Shaping a minibinder for a DprA winged helix domain

A lone phenylalanine, set on a strand beside a helix rich in aliphatic side chains, marks this site on the DprA winged helix domain-containing protein from Breoghania sp. L-A4. All the structures and outcomes here come from computation, and none is measured.

Target sequence: MRPRILTDQRAPRRALERNATSVLAGLADLYAAHPGGITAAVLIAAHGLHLRSASIVLIELVVSRQVAFHATPQGYVTAVWPLDALPPMGADERTLLRLVATEVRAGPVSIDRLATVSAVSRSVTAVLASRLAVKGVLSLVETRSGRTVQITERYRDAR

The starting binder, 91 residues long, is the first running best: MKKKSKEEEEKELEKGYKLAKEIYNELVDSGKKPDLEEAKELIEKRAKENGLSDDAVFFMFFMLIVEMLQQGYMSYEKAEEFRDEIIDLFE

Structure prediction before any mutation:
């Protein structure tokens, strides 16, 4: 049991809910204007949000899986888009996805198995799988025998 | 009422991301499970040491969660726990 305590501060939670709803409702239009993705700076400008509010909204939307995202090492989130949009994938990610689609016919497949079959290092395979997971394409599940992957229902239904 | 130029804000976001990445690497190198209190202490310390605003702390938390999810260090279920605690701790 977990009390939802914003002690005597109900206005911050309502503001978060309003801002998250507003961002989500306007996301398709914003994505159309920024087909490579939507950054925190773009969200700030589009919705008149301060940095704190934008950051909290992004945490909420990403963690609740209402948006997919692609972060790069050059700075900050470079792409946030609706989950039903086809996410941009690099060639290595597409190659891994094809392998996963083949291998999961017998059930979820381990990172170790994928690395072995592709002759790609376990660490590179794990990074590629994780990037696809944050894009909403794969789900990663920790099991007793290691981390396994499956193609998400959402991605499978979209194509 | 203090306002930052667009260029100052973008520089702050870039620095915040770099620091969050460094903190991610430190947490991974420690071999410990993700611990929000430890992450909070590191983020607040690094932000202060580098002259970043209090608001940048929230951006650093966002980027740390993204990095952990992207690299597979954290499950979505654990990230939900972090989100709930971040919301409770800060607002």
């Amino acid at each position: 049991m977990r009390p939802r305590i914003l002690t005597d501060q109900r206005a911050p939670r309502r503001a978060l809910e309003r801002n998250a709803t507003s961002v989500l409702a306007g996301l398709a239009d914003l994505y159309a204007a920024h087909p490579g993705g939507i950054t925190a700076a773009v969200l700030i400008a589009a919705h008149g949000l301060h940095l704190r509010s934008a950051s909290i909204v992004l945490i909420e939307l990403v963690v609740s899986r209402q948006v997919a995202f692609h972060a790069t090492p050059q700075g900050y989130v470079t792409a946030v888009w609706p989950l039903d949009a086809l996410p941009p994938m690099g060639a290595d990610e597409r190659t891994l996805l094809r392998l996963v689609a083949t291998e999961v016919r017998a059930g979820p497949v381990s990172i170790d198995r994928l690395a072995t079959v592709s002759a790609v290092s376990r660490s590179v395979t794990a990074v590629l799988a994780s990037r696809l997971a944050v894009k909403g394409v794969l789900s990663l599940v920790e099991t007793r025998s290691g981390r396994t992957v499956q193609i998400t229902e959402r991605y499978r239904d979209a194509r | 009422m203090k306002k930052k130029s667009k260029e100052e804000e973008e520089k702050e976001l870039e620095k915040g991301y770099k620091l969050a990445k460094e903190i991610y690497n430190e947490l991974v190198d420690s071999g410990k499970k993700p611990d929000l209190e430890e992450a909070k202490e590191l983020i607040e310390k690094r932000a202060k040491e580098n002259g970043l605003s209090d608001d940048a702390v929230f951006f650093m938390f966002f980027m740390l969660i993204v990095e952990m999810l992207q690299q597979g260090y954290m499950s979505y279920e654990k990230a939900e726990e972090f989100r709930d605690e971040i919301i409770d701790l800060f607002e």

Step 1. Q: Binder Phe62, on helix 3, lies against target Leu58, Ile59 and Val62. What does F62I do? A: It is expected to hurt. The binder shifts, and isoleucine meets target Ser55 and Ile59 instead, probably because it cannot span the hydrophobic patch as the ring does.

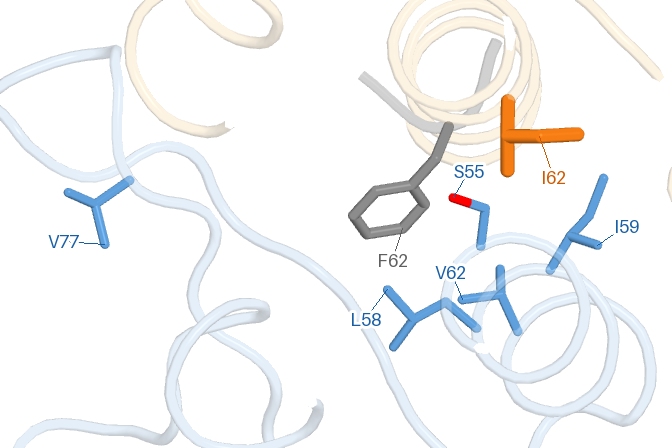
F62I near target Leu58, Ile59 and Val62, with the old side chain gray, the new one orange and target residues blue. Each close-up shows one of several predicted models, with close polar atoms joined by dashes; the text goes by what most predictions agree on, which may be fewer bonds.

Step 2. Q: Binder Phe58, a turn earlier, rests on target Arg52 and Ile56. How does F58I fare? A: It scores below the running best. Isoleucine keeps those partners and adds target Ser55, but binder Phe59 loses its backbone hydrogen bond to that serine, and binder Ile65 leaves target Ile59. The cost may lie with these neighbors.

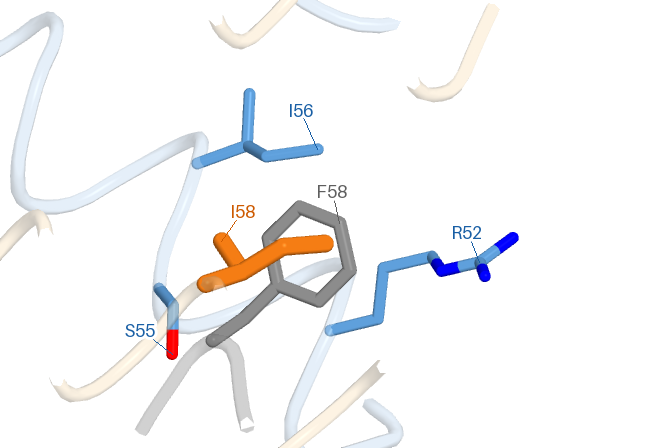
F58I beside target Arg52, Ser55 and Ile56.

Step 3. Q: Binder Val66, also on helix 3, touches target Phe69. What follows from V66F? A: The predicted effect is negative. The ring reaches target Val62, Phe69, Ala71, Gly75 and Val77, but in a different binding pose, suggesting that the original arrangement has no room for it.

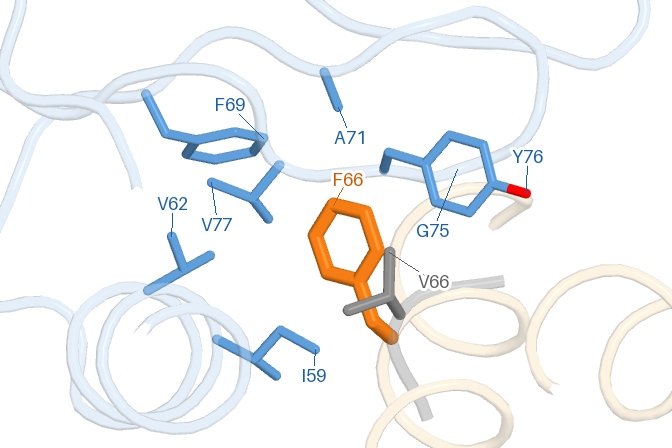
V66F near target Val62, Phe69 and Ala71, with the old binder laid onto the new pose.

Step 4. Q: Binder Phe59, on helix 3, contacts target Leu51, and its backbone hydrogen-bonds to target Ser55. What about F59R? A: It is expected to reduce affinity sharply. No reliable pose emerges, plausibly because a charge replaces a ring against a nonpolar surface.

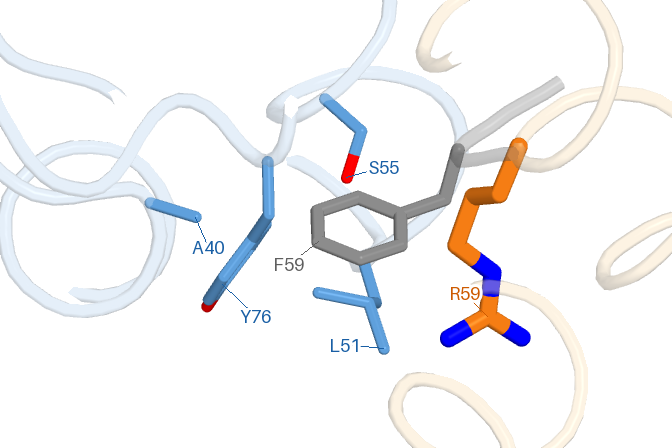
F59R beside target Ala40, Leu51 and Ser55.

Step 5. Q: Binder Arg83, on helix 4, lies across target Ile59 and Val63 and forms a salt bridge with target Glu60. How does R83I compare? A: It scores far below the running best. Isoleucine keeps the hydrophobic partners but cannot pair with the glutamate, and binder Ile86 and Ile87 lose their contacts. The salt bridge likely anchors this helix.

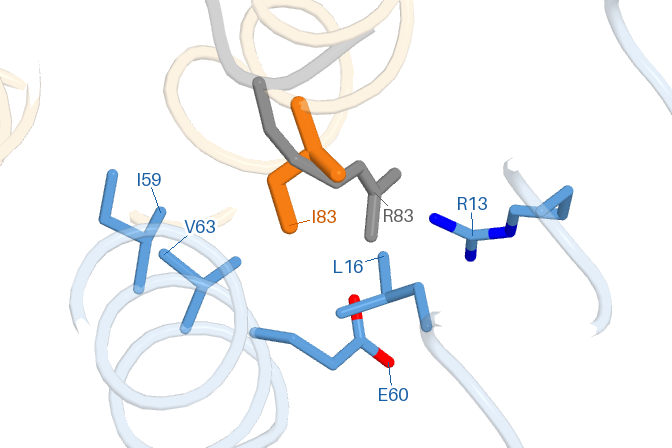
R83I near target Ile59, Glu60 and Val63, with the old binder laid onto the new pose.

Step 6. Q: Binder Ile65, on helix 3, sits against target Ile59. What happens with I65R? A: The predicted effect is strongly negative, and the binder's placement becomes uncertain. Burying a charge against isoleucine is the probable cost.

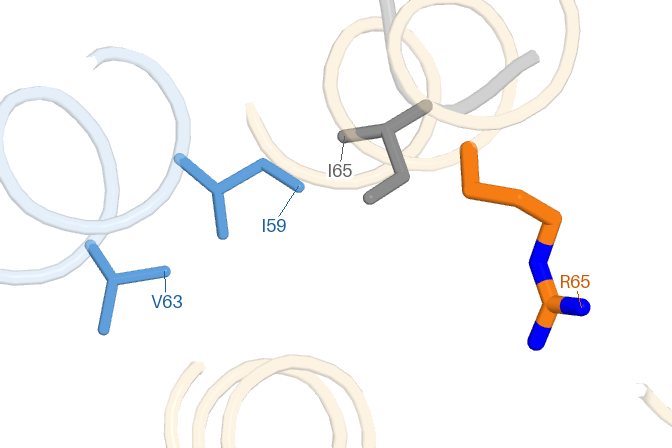
I65R beside target Ile59 and Val63.

Step 7. Q: Binder Phe58 meets target Arg52 and Ile56, binder Phe59 meets target Leu51 and Ser55, and binder Ala79, on helix 4, meets target Val63. What does F58I/F59M/A79K do? A: It is expected to hurt badly. In a shifted pose, binder Ile58 only grazes target Arg52, binder Met59 retains just target Ser55, and binder Lys79 stays on target Val63. F58I is unfavorable alone, but the larger loss cannot be assigned to one substitution.

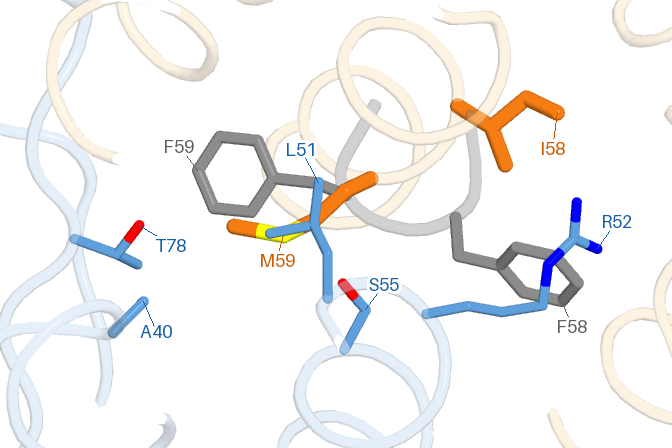
F58I and F59M near target Leu51, Arg52 and Ser55, with the old binder laid onto the new pose.

Step 8. Q: Binder Tyr76, on helix 4, leans on target Arg65. Where does Y76E land? A: Far below the running best, with no dependable pose. Glutamate could in principle pair with arginine, so the ring's broad packing surface seems to matter more than an opposite charge.

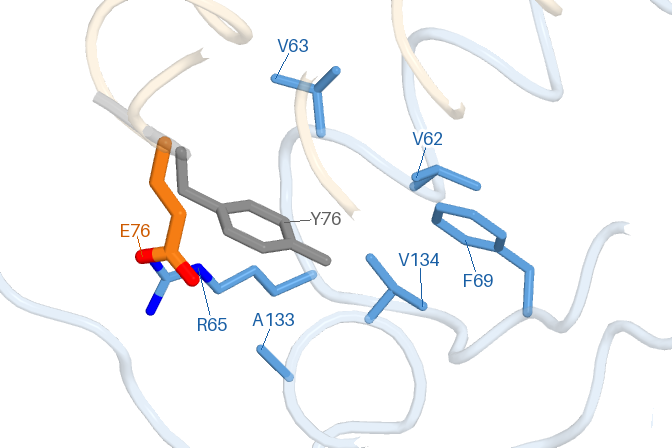
Y76E near target Val63 and Arg65, with the variant laid onto the earlier pose.

Step 9. Q: On helix 3, binder Leu69 brushes target Val62 and binder Gln70 hydrogen-bonds to the backbone of target Ala71, while on helix 4 binder Glu80 touches target Val63. What comes of L69F/Q70G/E80N? A: It is expected to reduce affinity greatly, and no trustworthy pose results. Glycine removes the bonding side chain and may loosen the helix, though the other substitutions could also be responsible.

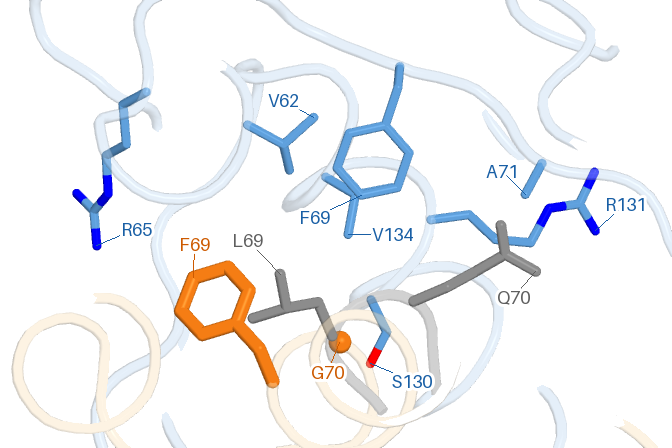
L69F and Q70G near target Val62, Phe69 and Ala71, with the variant laid onto the earlier pose.

Step 10. Q: Binder Asp55, on helix 3, touches target Leu51 and pairs with target Arg52. Binder Phe62 covers the patch around target Ile59, and binder Arg83 pairs with target Glu60. How does D55W/F62Y/R83Y fare? A: The predicted effect is heavily negative, leaving the pose unresolved. Removing salt bridges and bringing a hydroxyl to a nonpolar patch could each contribute.

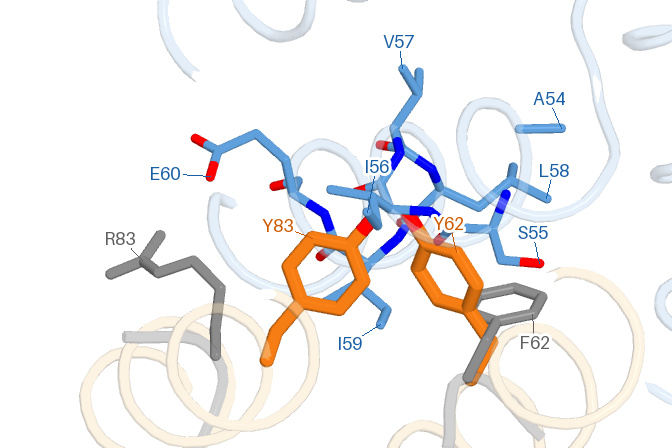
F62Y and R83Y near target Leu58, Ile59 and Glu60, with the variant laid onto the earlier pose.

Step 11. Q: Binder Phe58 still rests on target Arg52 and Ile56. What does F58Y do? A: It scores about level with the running best and is not kept. Tyrosine has the same partners, so its hydroxyl appears to add little.

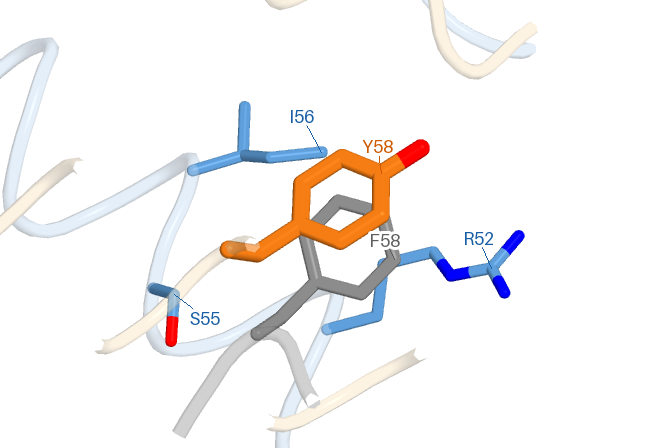
F58Y beside target Arg52, Ser55 and Ile56.

Step 12. Q: Binder Glu9, on helix 1, skims target Ile44 and Leu51. On helix 4, binder Arg83 pairs with target Glu60 and binder Ile87 touches target Leu16. What about E9D/R83Y/I87K? A: It is expected to hurt. The pose shifts, binder Asp9 has no lasting contact, binder Tyr83 offers target Glu60 a hydrogen bond in place of a salt bridge, and binder Lys87 sits near target Arg13. Weaker pairing and like-charge repulsion are both plausible causes.

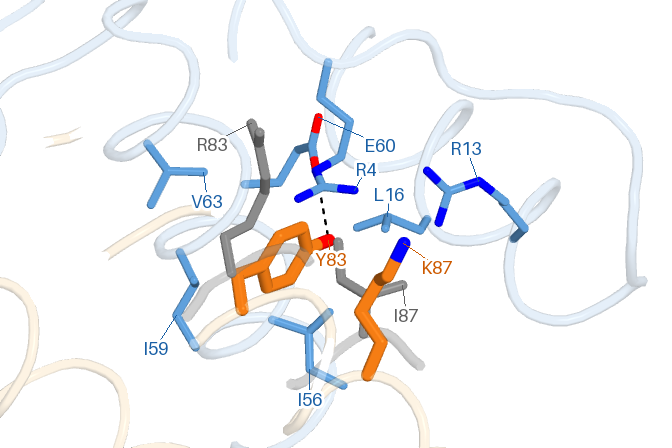
R83Y and I87K near target Arg13, Leu16 and Glu60.

Step 13. Q: Binder Tyr17, on helix 1, lies on target Thr72, Pro73 and Gly75 and hydrogen-bonds to the threonine's backbone. What follows from Y17E? A: It is expected to enhance affinity and becomes the running best. Glutamate settles against target Tyr76, while binder Phe59 gains target Ala40 and binder Ile87 gains target Arg13. Removing the bulky ring may let the binder seat more snugly.

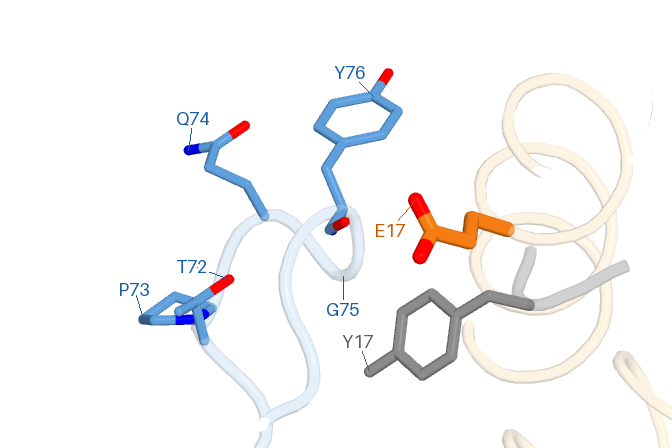
Y17E beside target Thr72, Pro73 and Tyr76.

Step 14. Q: In this running best, binder Phe58 touches only target Arg52. How does F58V compare? A: It scores above the running best and is carried forward. Valine meets target Arg52 and Ile56, and binder Glu91 also reaches that isoleucine, although binder Phe90 loses its packing and binder Phe59 its hydrogen bond. The contacts do not explain why valine helps where isoleucine hurts, and the two are tried in different backgrounds.

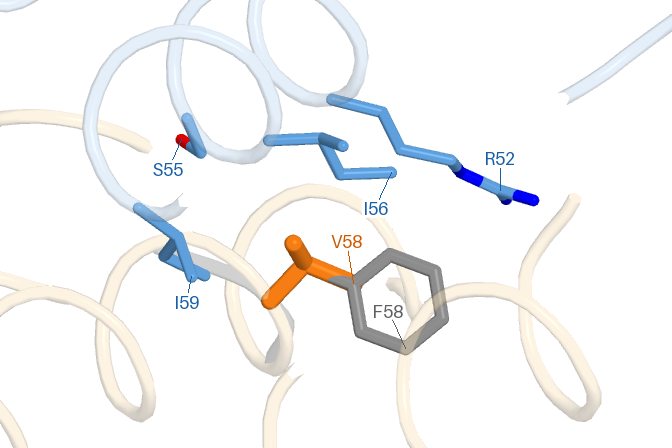
F58V beside target Arg52, Ser55 and Ile56.

Step 15. Q: Binder Glu67, on helix 3, touches target Ala71. What does E67N do? A: The predicted effect is about neutral, so the running best stands. Asparagine meets target Tyr76 and hydrogen-bonds to the backbone of target Val77, but binder Val66 loses target Ala71, perhaps offsetting the gain.

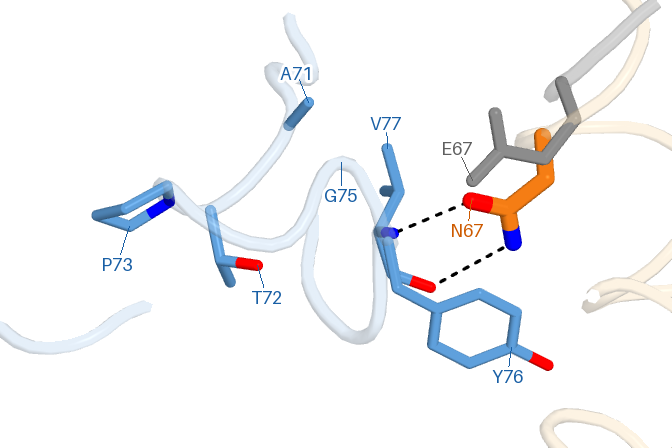
E67N near target Ala71, Tyr76 and Val77.

Step 16. Q: With binder Glu67 still on target Ala71, what about E67P? A: It is expected to make little difference and is set aside. Proline touches target Ala71 and Gly75, and binder Val66 again loses the alanine. This position seems tolerant, even of a residue that usually strains helices.

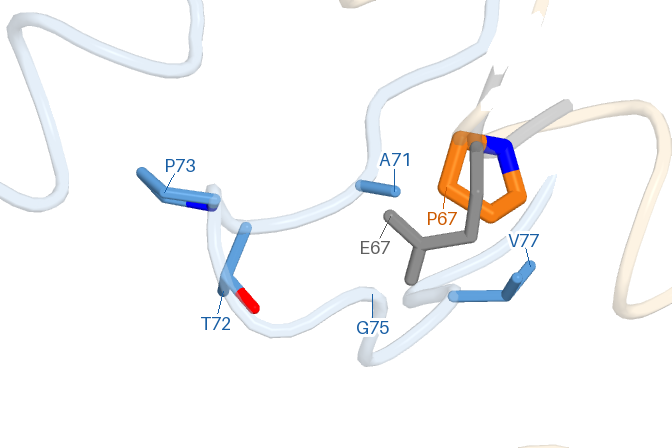
E67P near target Ala71 and Gly75.

Step 17. Q: Binder Asp55 pairs with target Arg52, binder Val66 now contacts target Val62, Phe69, Ala71 and Thr78, and binder Ala79 touches target Val63. Where does D55E/V66A/A79K land? A: Far below the running best. The pose shifts: binder Glu55 lacks the salt bridge, binder Ala66 keeps only target Val62, binder Lys79 approaches target Arg65, and binder Glu9 leaves target His50 and Leu51. Lost pairing and charge repulsion may both contribute, but neither is isolated.

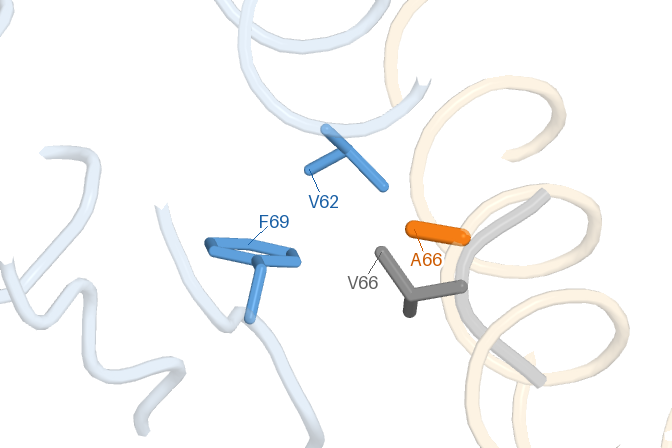
V66A near target Val62 and Phe69, with the old binder laid onto the new pose.

Step 18. Q: Along helix 3, binder Met63 just reaches target Thr78, binder Val66 sits among target Val62, Phe69, Ala71 and Thr78, and binder Gln71 has no consistent partner. What comes of M63N/V66S/Q71D? A: It is expected to help and becomes the running best. Binder Asn63 hydrogen-bonds to target Thr78, as do binder Glu17 and Lys21. Binder Ser66 keeps target Phe69, and binder Asp71 touches target Val127 and forms a salt bridge with target Arg131. These polar links probably outweigh the lost packing, though no single substitution can take the credit.

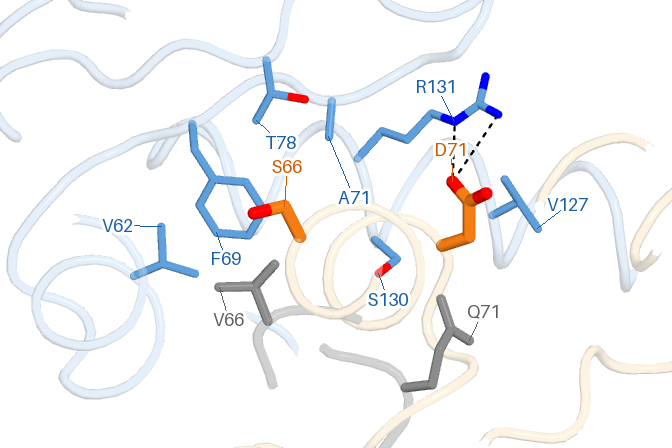
V66S and Q71D near target Phe69, Val127 and Arg131.

The best design overall carries Y17E/F58V/M63N/V66S/Q71D. It scores far above the start, and its interface is predicted with confidence.

Final sequence: MKKKSKEEEEKELEKGEKLAKEIYNELVDSGKKPDLEEAKELIEKRAKENGLSDDAVVFMFFNLISEMLQDGYMSYEKAEEFRDEIIDLFE

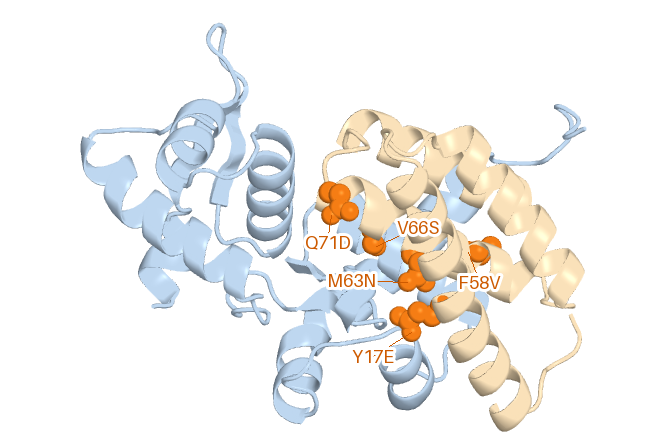
The final complex, with the target pale blue, the binder pale orange and side chains that differ from the start as orange spheres.

What does this target want? The predictions favor a hydrophobic center, with binder Phe59 on target Leu51, binder Phe62 and Ile65 on target Ile59, and binder Tyr76 against target Val63 and Arg65. Around it they favor matched charges, above all binder Arg83 with target Glu60. Binder Asp55 with target Arg52, Asp71 with target Arg131, and Asn63 with target Thr78 also fit, though these are tested only in combinations. Glutamate is preferred to tyrosine at binder position 17, valine suits position 58 in that background, and position 67 is permissive.

The predictions argue against arginine at binder positions 59 and 65, replacing the rings at 62 and 76, a bulky ring at 66, and losing the positive charge at 83. Less certainly, they discourage lysine at binder positions 79 and 87, close to the target's arginines.